Engineer: An aspartate juts from a helix of the target, a PadR family transcriptional regulator, toward the backbone of a nanobody loop. Here are the sequences.

Target: MEPLKRVTAPTLDLLSLLLESGGTAFGFDLMKRSGRPSGTVYPILERLEAQGWISSAWEENVTTQLHRRRVYTFTPEGAEAARELVTARS

Starting nanobody: EVQLVESGGGLVQPGGSLRLSCVGSGRTSGILFRGWYRQAPGQEPEFLARILVGGAITYADSVKGRFTISRDLAKSTVYLQMDYLKPEDTAVYYCNAAVLGEERLAWGQGTQVTVSS

The predicted pose of the binder on its target:
């Protein structure tokens, strides 16, 4: 996992929402609760995944093929780093 | 544990304004967000506003444009400015916080706001 060189306010907000959700959440819920547009939220989630803070997958066990949701989950290392970051910055 | 105490409630005429304060003490680090809810008798609690640790703010549609959340991080205090108050805004107002490592939200004891002639 790569540490973030600079933690922006939007990134801190998304990490905090994911922490509050128990380390896993749908991307739509993160976007809605962040109050920020998808054009801001999803690039941050993509970068966090590329850097090993989170992983993502499509929702499983859906009884319908329509509207599958993307689930984002902290890696163990990402969760620990996010907890430290929020503690230091809050 | 964080302790939250609301103040600033009271009786106000329709069209009036109030500013609520929510002071945090105890554990004030590791707070993920702070927010405001209200509950009128016999009703479910209603979300009003939330401010995330990074500063993003969300309002319920019912109060958007009339209520403003803000914070003073140095004082561990969150505010709710309420303008153009209506009788329908009568409720007990609660602040809360999501705290890292806690499954339940921390809640204050509430402050009564009554909007009446």
């Amino acid at each position: 996992m790569e540490p973030l060189k600079r933690v922006t306010a939007p990134t801190l907000d998304l990490l905090s929402l994911l922490l509050e959700s128990g380390g896993t959440a749908f991307g739509f819920d993160l976007m809605k609760r962040s109050g920020r547009p998808s054009g801001t939220v999803y690039p941050i989630l993509e970068r966090l995944e590329a850097q090993g803070w989170i992983s993502s997958a499509w929702e499983e066990n859906v009884t319908t093929q329509l509207h599958r949701r993307r689930v984002y989950t902290f890696t163990p290392e990402g969760a620990e780093a996010a907890r430290e970051l929020v503690t230091a910055r809050s | 544990e964080v302790q939250l105490v609301e103040s600033g409630g009271g009786l106000v005429q329709p069209g009036g304004s109030l500013r609520l304060s929510c002071v945090g003490s105890g554990r004030t680090s590791g707070i993920l967000f702070r927010g405001w809810y209200r509950q009128a008798p016999g009703q479910e609690p209603e979300f009003l506003a939330r401010i995330l640790v990074g500063g993003a703010i969300t309002y319920a549609d019912s109060v958007k444009g009339r209520f403003t959340i803000s914070r003073d991080l140095a004082k561990s205090t969150v505010y709710l400015q309420m303008d153009y108050l209506k009788p329908e805004d009568t409720a007990v107002y609660y602040c809360n916080a999501a705290v890292l490592g806690e499954e339940r939200l921390a809640w204050g004891q509430g402050t009564q706001v009554t909007v009446s002639s």

How do they meet?

Analyst: That is the target's Asp13, which hydrogen-bonds to the CDR2 backbone. Nanobody side chains also rest on target leucines and Val86, and on the polar Ser16 and Glu20. Numbering is sequential along each chain, not by an antibody scheme. Every structure and outcome here is computed, with nothing measured in a lab.

Engineer: The first step is G54H, in CDR2, where the glycine's backbone bonds to target Asp13. What happens?

Analyst: Predicted affinity decreases sharply, and no reliable pose emerges. The loop may lack room for a ring, or need glycine's flexibility. The starting design remains the incumbent.

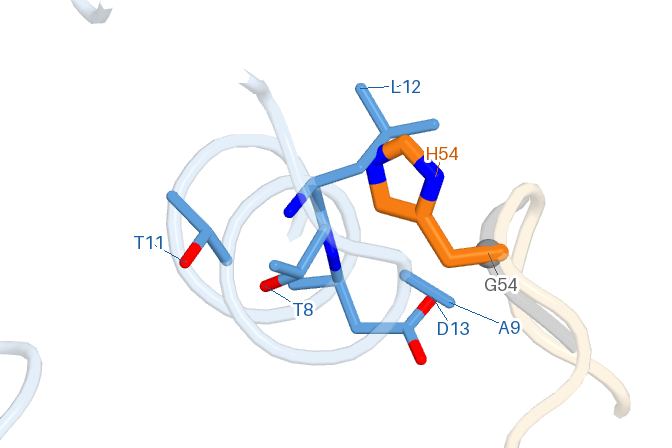
G54H overlaid on the earlier pose near target Ala9, Leu12 and Asp13, with the old side chain gray, the new orange and target residues blue. Only one of the repeated predictions is pictured each time, with dashes for its possible hydrogen bonds; the description keeps to bonds found in a majority of the models.

Engineer: And G54D/G55S/L105V? Both glycines bond to target Asp13, while Leu105 in CDR3 has no steady partner.

Analyst: The modelled interaction gets much weaker, with no convincing placement. A carboxylate beside Asp13 could be repelled, though the edits can't be separated.

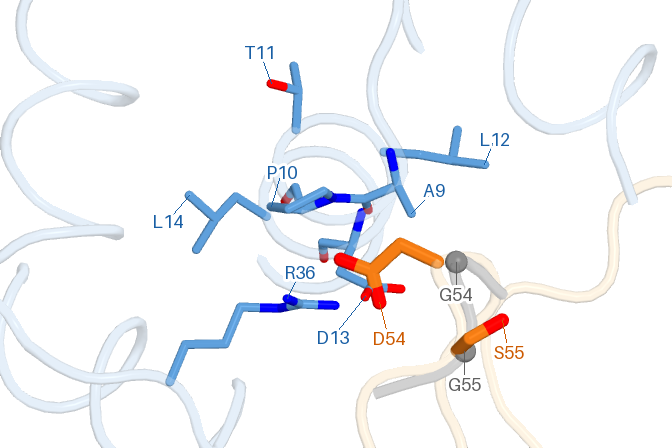
G54D and G55S overlaid on the earlier pose near target Ala9, Asp13 and Arg36.

Engineer: Next is F33S/V53I/A56S. Phe33 in CDR1 lies against target Glu20. In CDR2, Val53 meets target Leu12 and Ser90, and Ala56's backbone bonds to Asp13.

Analyst: Computed binding goes up, and this becomes the incumbent. Ile53 contacts the target's Leu12 and Val86 and bonds to Asp13 through its backbone, while Ser56 adds hydrogen bonds to Asp13 and Arg36. Ser33 only grazes Glu20, which the nanobody's Ala98 now meets, and Gly55 loses its bond. Fuller packing and the new hydroxyl may both help.

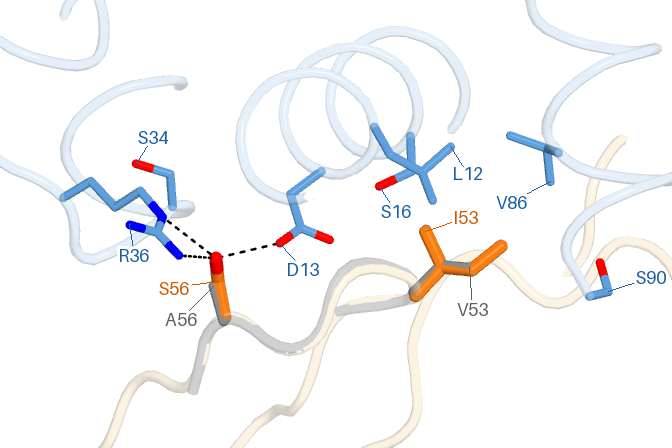
V53I and A56S with target Leu12, Asp13, Arg36 and Val86.

Engineer: What about S33N/L52K/G54R? Ser33 grazes target Glu20, Leu52 in CDR2 rests on target Asp13 and Leu17, and Gly54 bonds to Asp13.

Analyst: Predicted affinity is far lower, and the pose is uncertain. Positive charges might seem to suit Asp13, but they replace a hydrophobic contact and a glycine, either of which could matter.

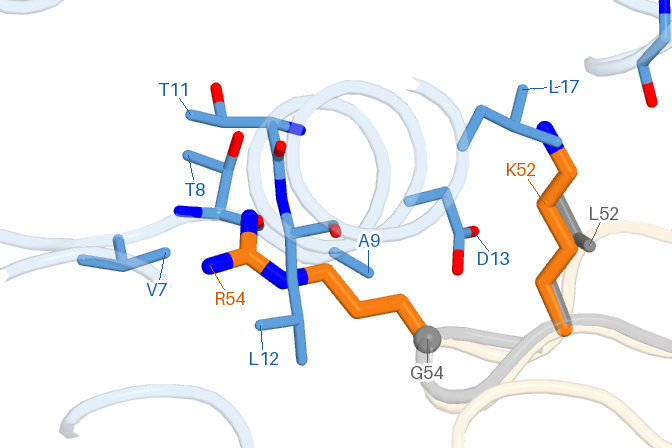
L52K and G54R overlaid on the earlier pose near target Asp13, Leu17 and Arg33.

Engineer: Then G54I/G55N/S56Y. Gly54 and Ser56 bond to target Asp13, which Gly55 skims, and Ser56 also bonds to Arg36.

Analyst: The modelled interface deteriorates severely, leaving no trustworthy pose. The combined bulk probably keeps this turn from settling around Asp13.

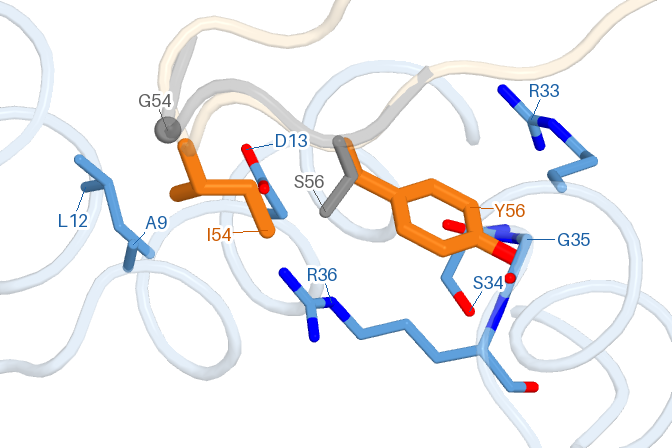
G54I and S56Y overlaid on the earlier pose near target Asp13, Ser34 and Arg36.

Engineer: How does I31F fare? This CDR1 isoleucine brushes target Val86 and Ser90.

Analyst: Predicted affinity is essentially unchanged, so Ile31 stays. The ring touches the same residues just as lightly, suggesting a peripheral position.

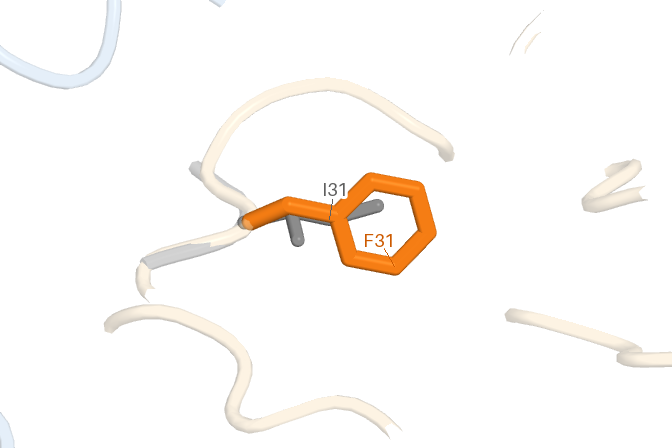
I31F, with no target residue close enough to draw.

Engineer: S33F restores the original ring where serine grazes target Glu20. Any effect?

Analyst: Computed binding holds level, and the incumbent keeps serine. Phe33 leans on Glu20 again while the nanobody's Ala98 loses that contact. The earlier gain therefore probably came from V53I, A56S or both.

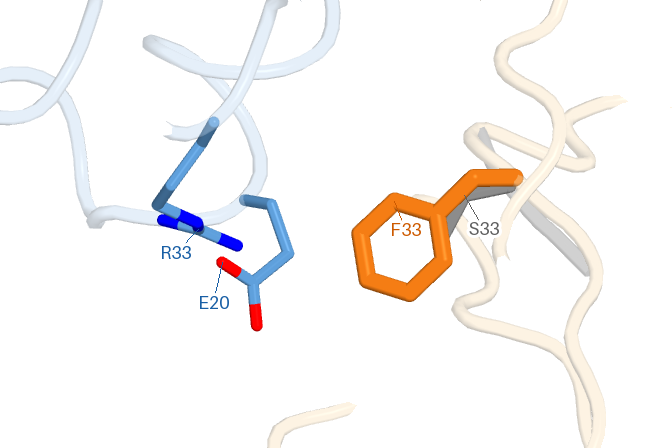
S33F beside target Glu20 and Arg33.

Engineer: Now L32H/S56D/I57L. Leu32 in CDR1 covers target Ser16, Leu19, Glu20 and Val86. Ser56 bonds to target Asp13 and Arg36, and Ile57 skims Gly35.

Analyst: The modelled interaction gets far weaker, without a dependable pose. A polar ring on a partly hydrophobic patch and an acid beside Asp13 are both plausible causes.

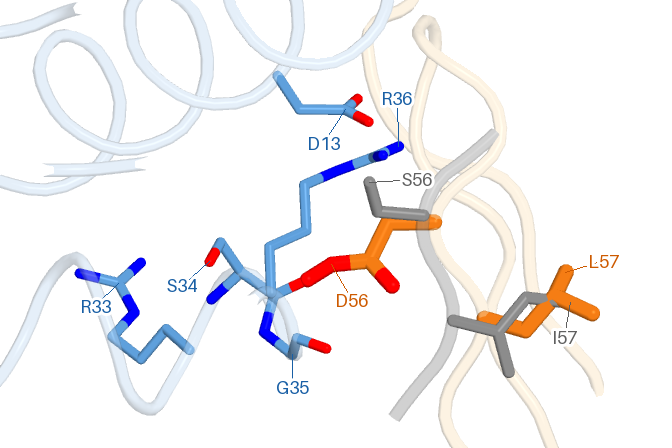
S56D and I57L with target Asp13, Gly35 and Arg36.

Engineer: And S29T/L32E/T58I? Leu32 covers that same patch. Ser29 in CDR1 brushes target Thr87 and Ser90, and Thr58 in CDR2 brushes target Lys32 through Gly35.

Analyst: Computed binding goes down steeply, and the nanobody has no clear placement. Glu32 is the likeliest cause, since it would put an acid against the target's Leu19 and Glu20, but it isn't isolated.

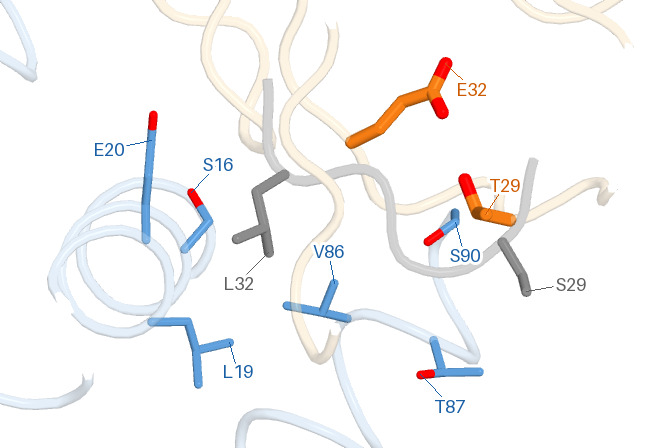
L32E and S29T overlaid on the earlier pose near target Leu19, Glu20, Val86 and Ser90.

Engineer: A98P changes a CDR3 alanine that lies against target Glu20. What follows?

Analyst: Predicted affinity barely moves, so alanine stays. Proline keeps the contact and seems to fit, although the nanobody's Ile53 loses touch with target Val86.

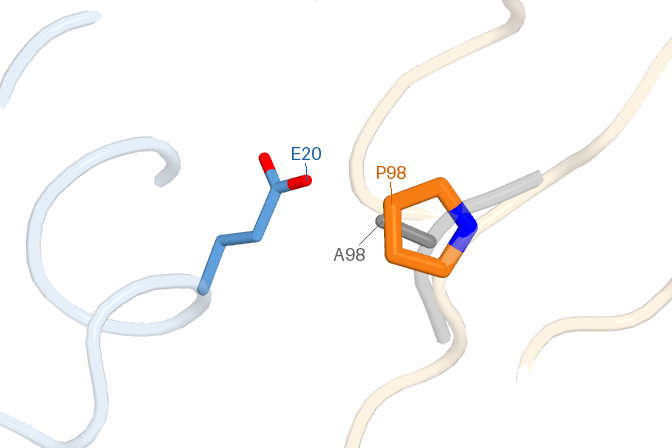
A98P beside target Glu20.

Engineer: What about S56D alone, replacing the serine bonded to target Asp13 and Arg36?

Analyst: Predicted affinity decreases greatly, and no credible pose remains. Repulsion from Asp13 probably outweighs any attraction to Arg36. This edit could by itself explain the L32H/S56D/I57L result.

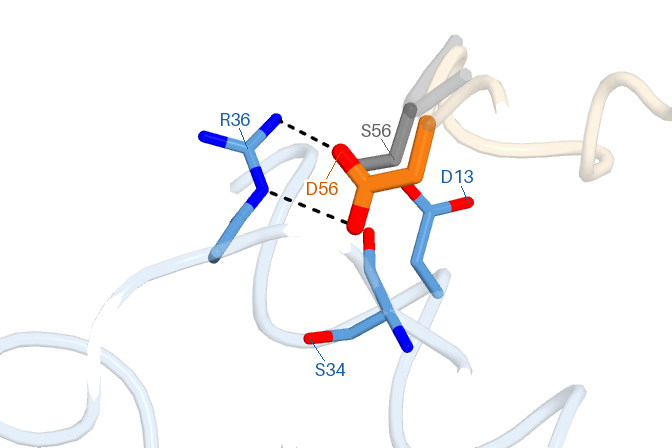
S56D with target Asp13, Ser34 and Arg36.

Engineer: Next comes I53F. The isoleucine contacts target Leu12 and Val86, and its backbone bonds to Asp13.

Analyst: The modelled interface improves greatly, making this the incumbent. Phe53 spans the target's Leu12, Ser16, Val86 and Arg89, apparently filling a space between helices more completely. Nanobody Ser33 now bonds to Glu20, Leu52 reaches Ser34, and Gly55 regains Asp13. Ser56 gives up its side-chain bonds to Asp13 and Arg36, so those seem dispensable.

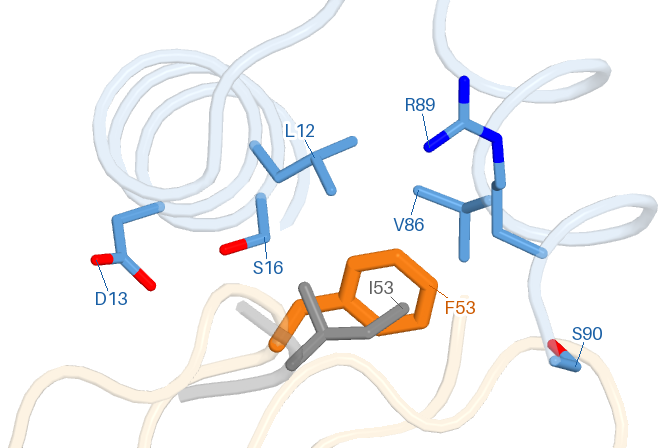
I53F among target Leu12, Ser16, Val86 and Arg89.

Engineer: And F53W, where phenylalanine spans those same target residues?

Analyst: The modelled interaction gets drastically weaker, and the pose becomes unreliable. Tryptophan's double ring is probably too large or awkwardly shaped for the space.

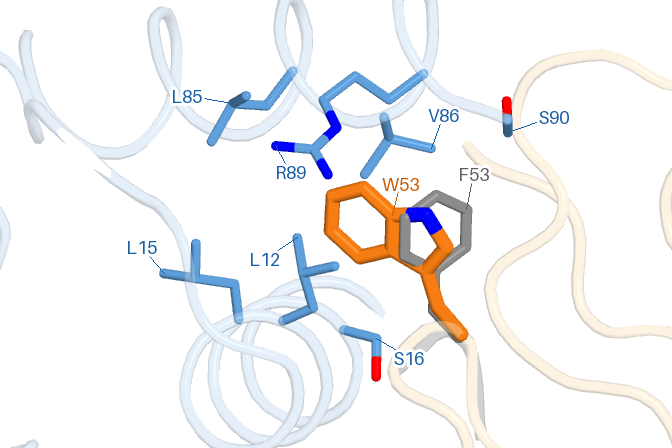
F53W among target Leu12, Ser16, Val86 and Arg89.

Engineer: What does S33N do alone? The serine currently bonds to target Glu20.

Analyst: Predicted affinity is higher, and Asn33 joins the incumbent. It bonds to both Ser16 and Glu20 on the target, probably because the amide reaches farther and can both donate and accept. Nanobody Arg50 gains a salt bridge to Glu20, though it also nears the like-charged target Arg33. Phe53 adds Ser90, while Leu32 leaves Ser16 and Glu20. In hindsight, the S33N/L52K/G54R result more likely reflects its CDR2 edits.

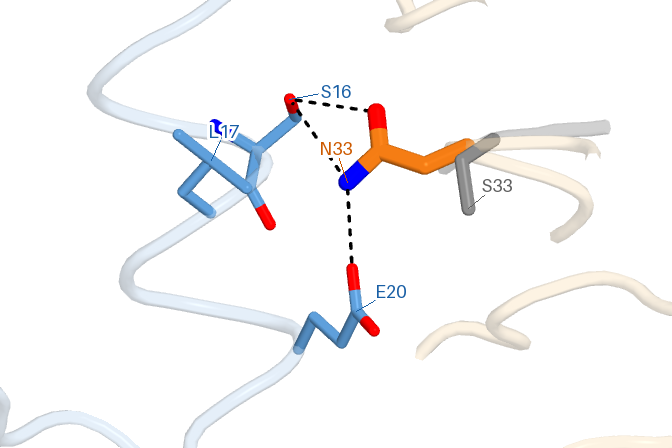
S33N with target Ser16, Leu17 and Glu20.

Engineer: Consider L52Y/L100I/L105F. Leu52 rests on target Asp13, Leu17 and Ser34. In CDR3, Leu100 meets target Leu19, Arg83 and Val86, and Leu105 skims Glu20.

Analyst: Computed binding goes down heavily, with no settled pose. Tyrosine may crowd its spot, or isoleucine's branching may spoil the packing, but neither is isolated.

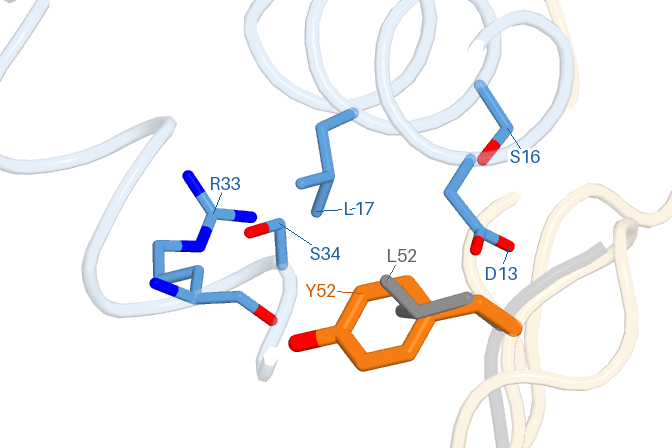
L52Y overlaid on the earlier pose near target Asp13, Leu17 and Ser34.

Engineer: How about G54M, at the glycine whose backbone bonds to target Asp13?

Analyst: Predicted affinity is much lower. Methionine keeps that bond and contacts the target's Ala9, Leu12 and Asp13, and the nanobody's Phe53 and Thr58 gain hydrogen bonds. Yet Arg50 loses its salt bridge, Phe53 leaves target Ser16, and Gly55 releases Asp13. A side chain here seems to shift the loop at a cost the added contacts don't repay.

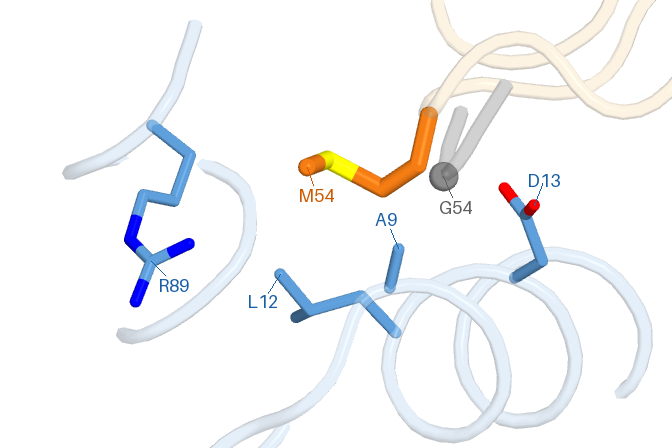
G54M with target Ala9, Leu12, Asp13 and Arg89.

Engineer: And G55A? This glycine's backbone also bonds to target Asp13.

Analyst: Computed binding stays about the same, so glycine is retained. Alanine preserves the bond, suggesting there is room for a methyl group.

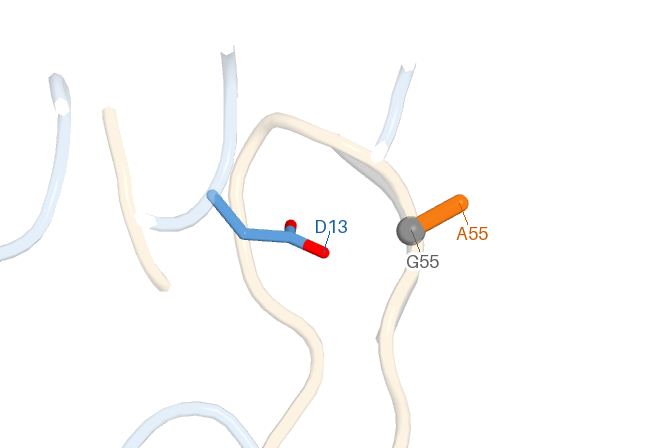
G55A beside target Asp13.

Engineer: Which design comes out best overall?

Analyst: The one carrying F33N/V53F/A56S relative to the start. Its predicted affinity is far higher and its modelled interface is confident, though real binding is unknown.

Final nanobody: EVQLVESGGGLVQPGGSLRLSCVGSGRTSGILNRGWYRQAPGQEPEFLARILFGGSITYADSVKGRFTISRDLAKSTVYLQMDYLKPEDTAVYYCNAAVLGEERLAWGQGTQVTVSS

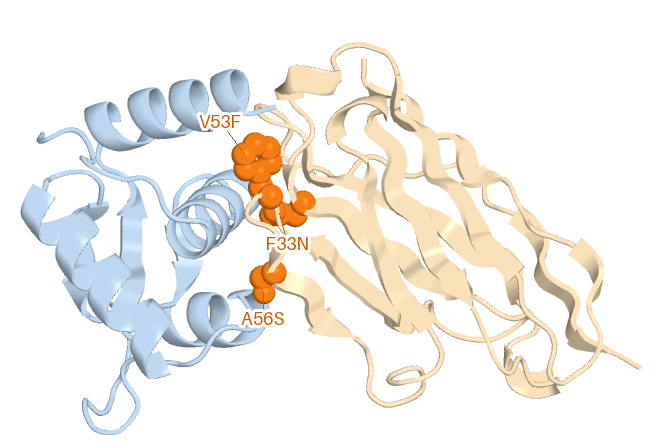
The final complex, with the target pale blue, the nanobody pale orange and side chains that differ from the start as orange spheres.

Engineer: So what does this target want from a binder?

Analyst: The predictions favor a compact CDR2 turn offering its backbone to target Asp13: glycine at 54, glycine or alanine at 55, and a small neutral residue at 56, where serine ends up bonded to the backbone of target Ser34. They favor phenylalanine at 53 against the target's Leu12 and Val86, and asparagine at 33 bridging Ser16 and Glu20, with the nanobody's Arg50 also pairing with Glu20.

The nanobody's Leu32, Leu52 and Leu100 supply the surrounding hydrophobic packing and look worth keeping, though each is only changed alongside other edits. Positions 31 and 98 tolerate the substitutions tried. The predictions argue against tryptophan at 53, aspartate at 56 and every replacement tried for Gly54.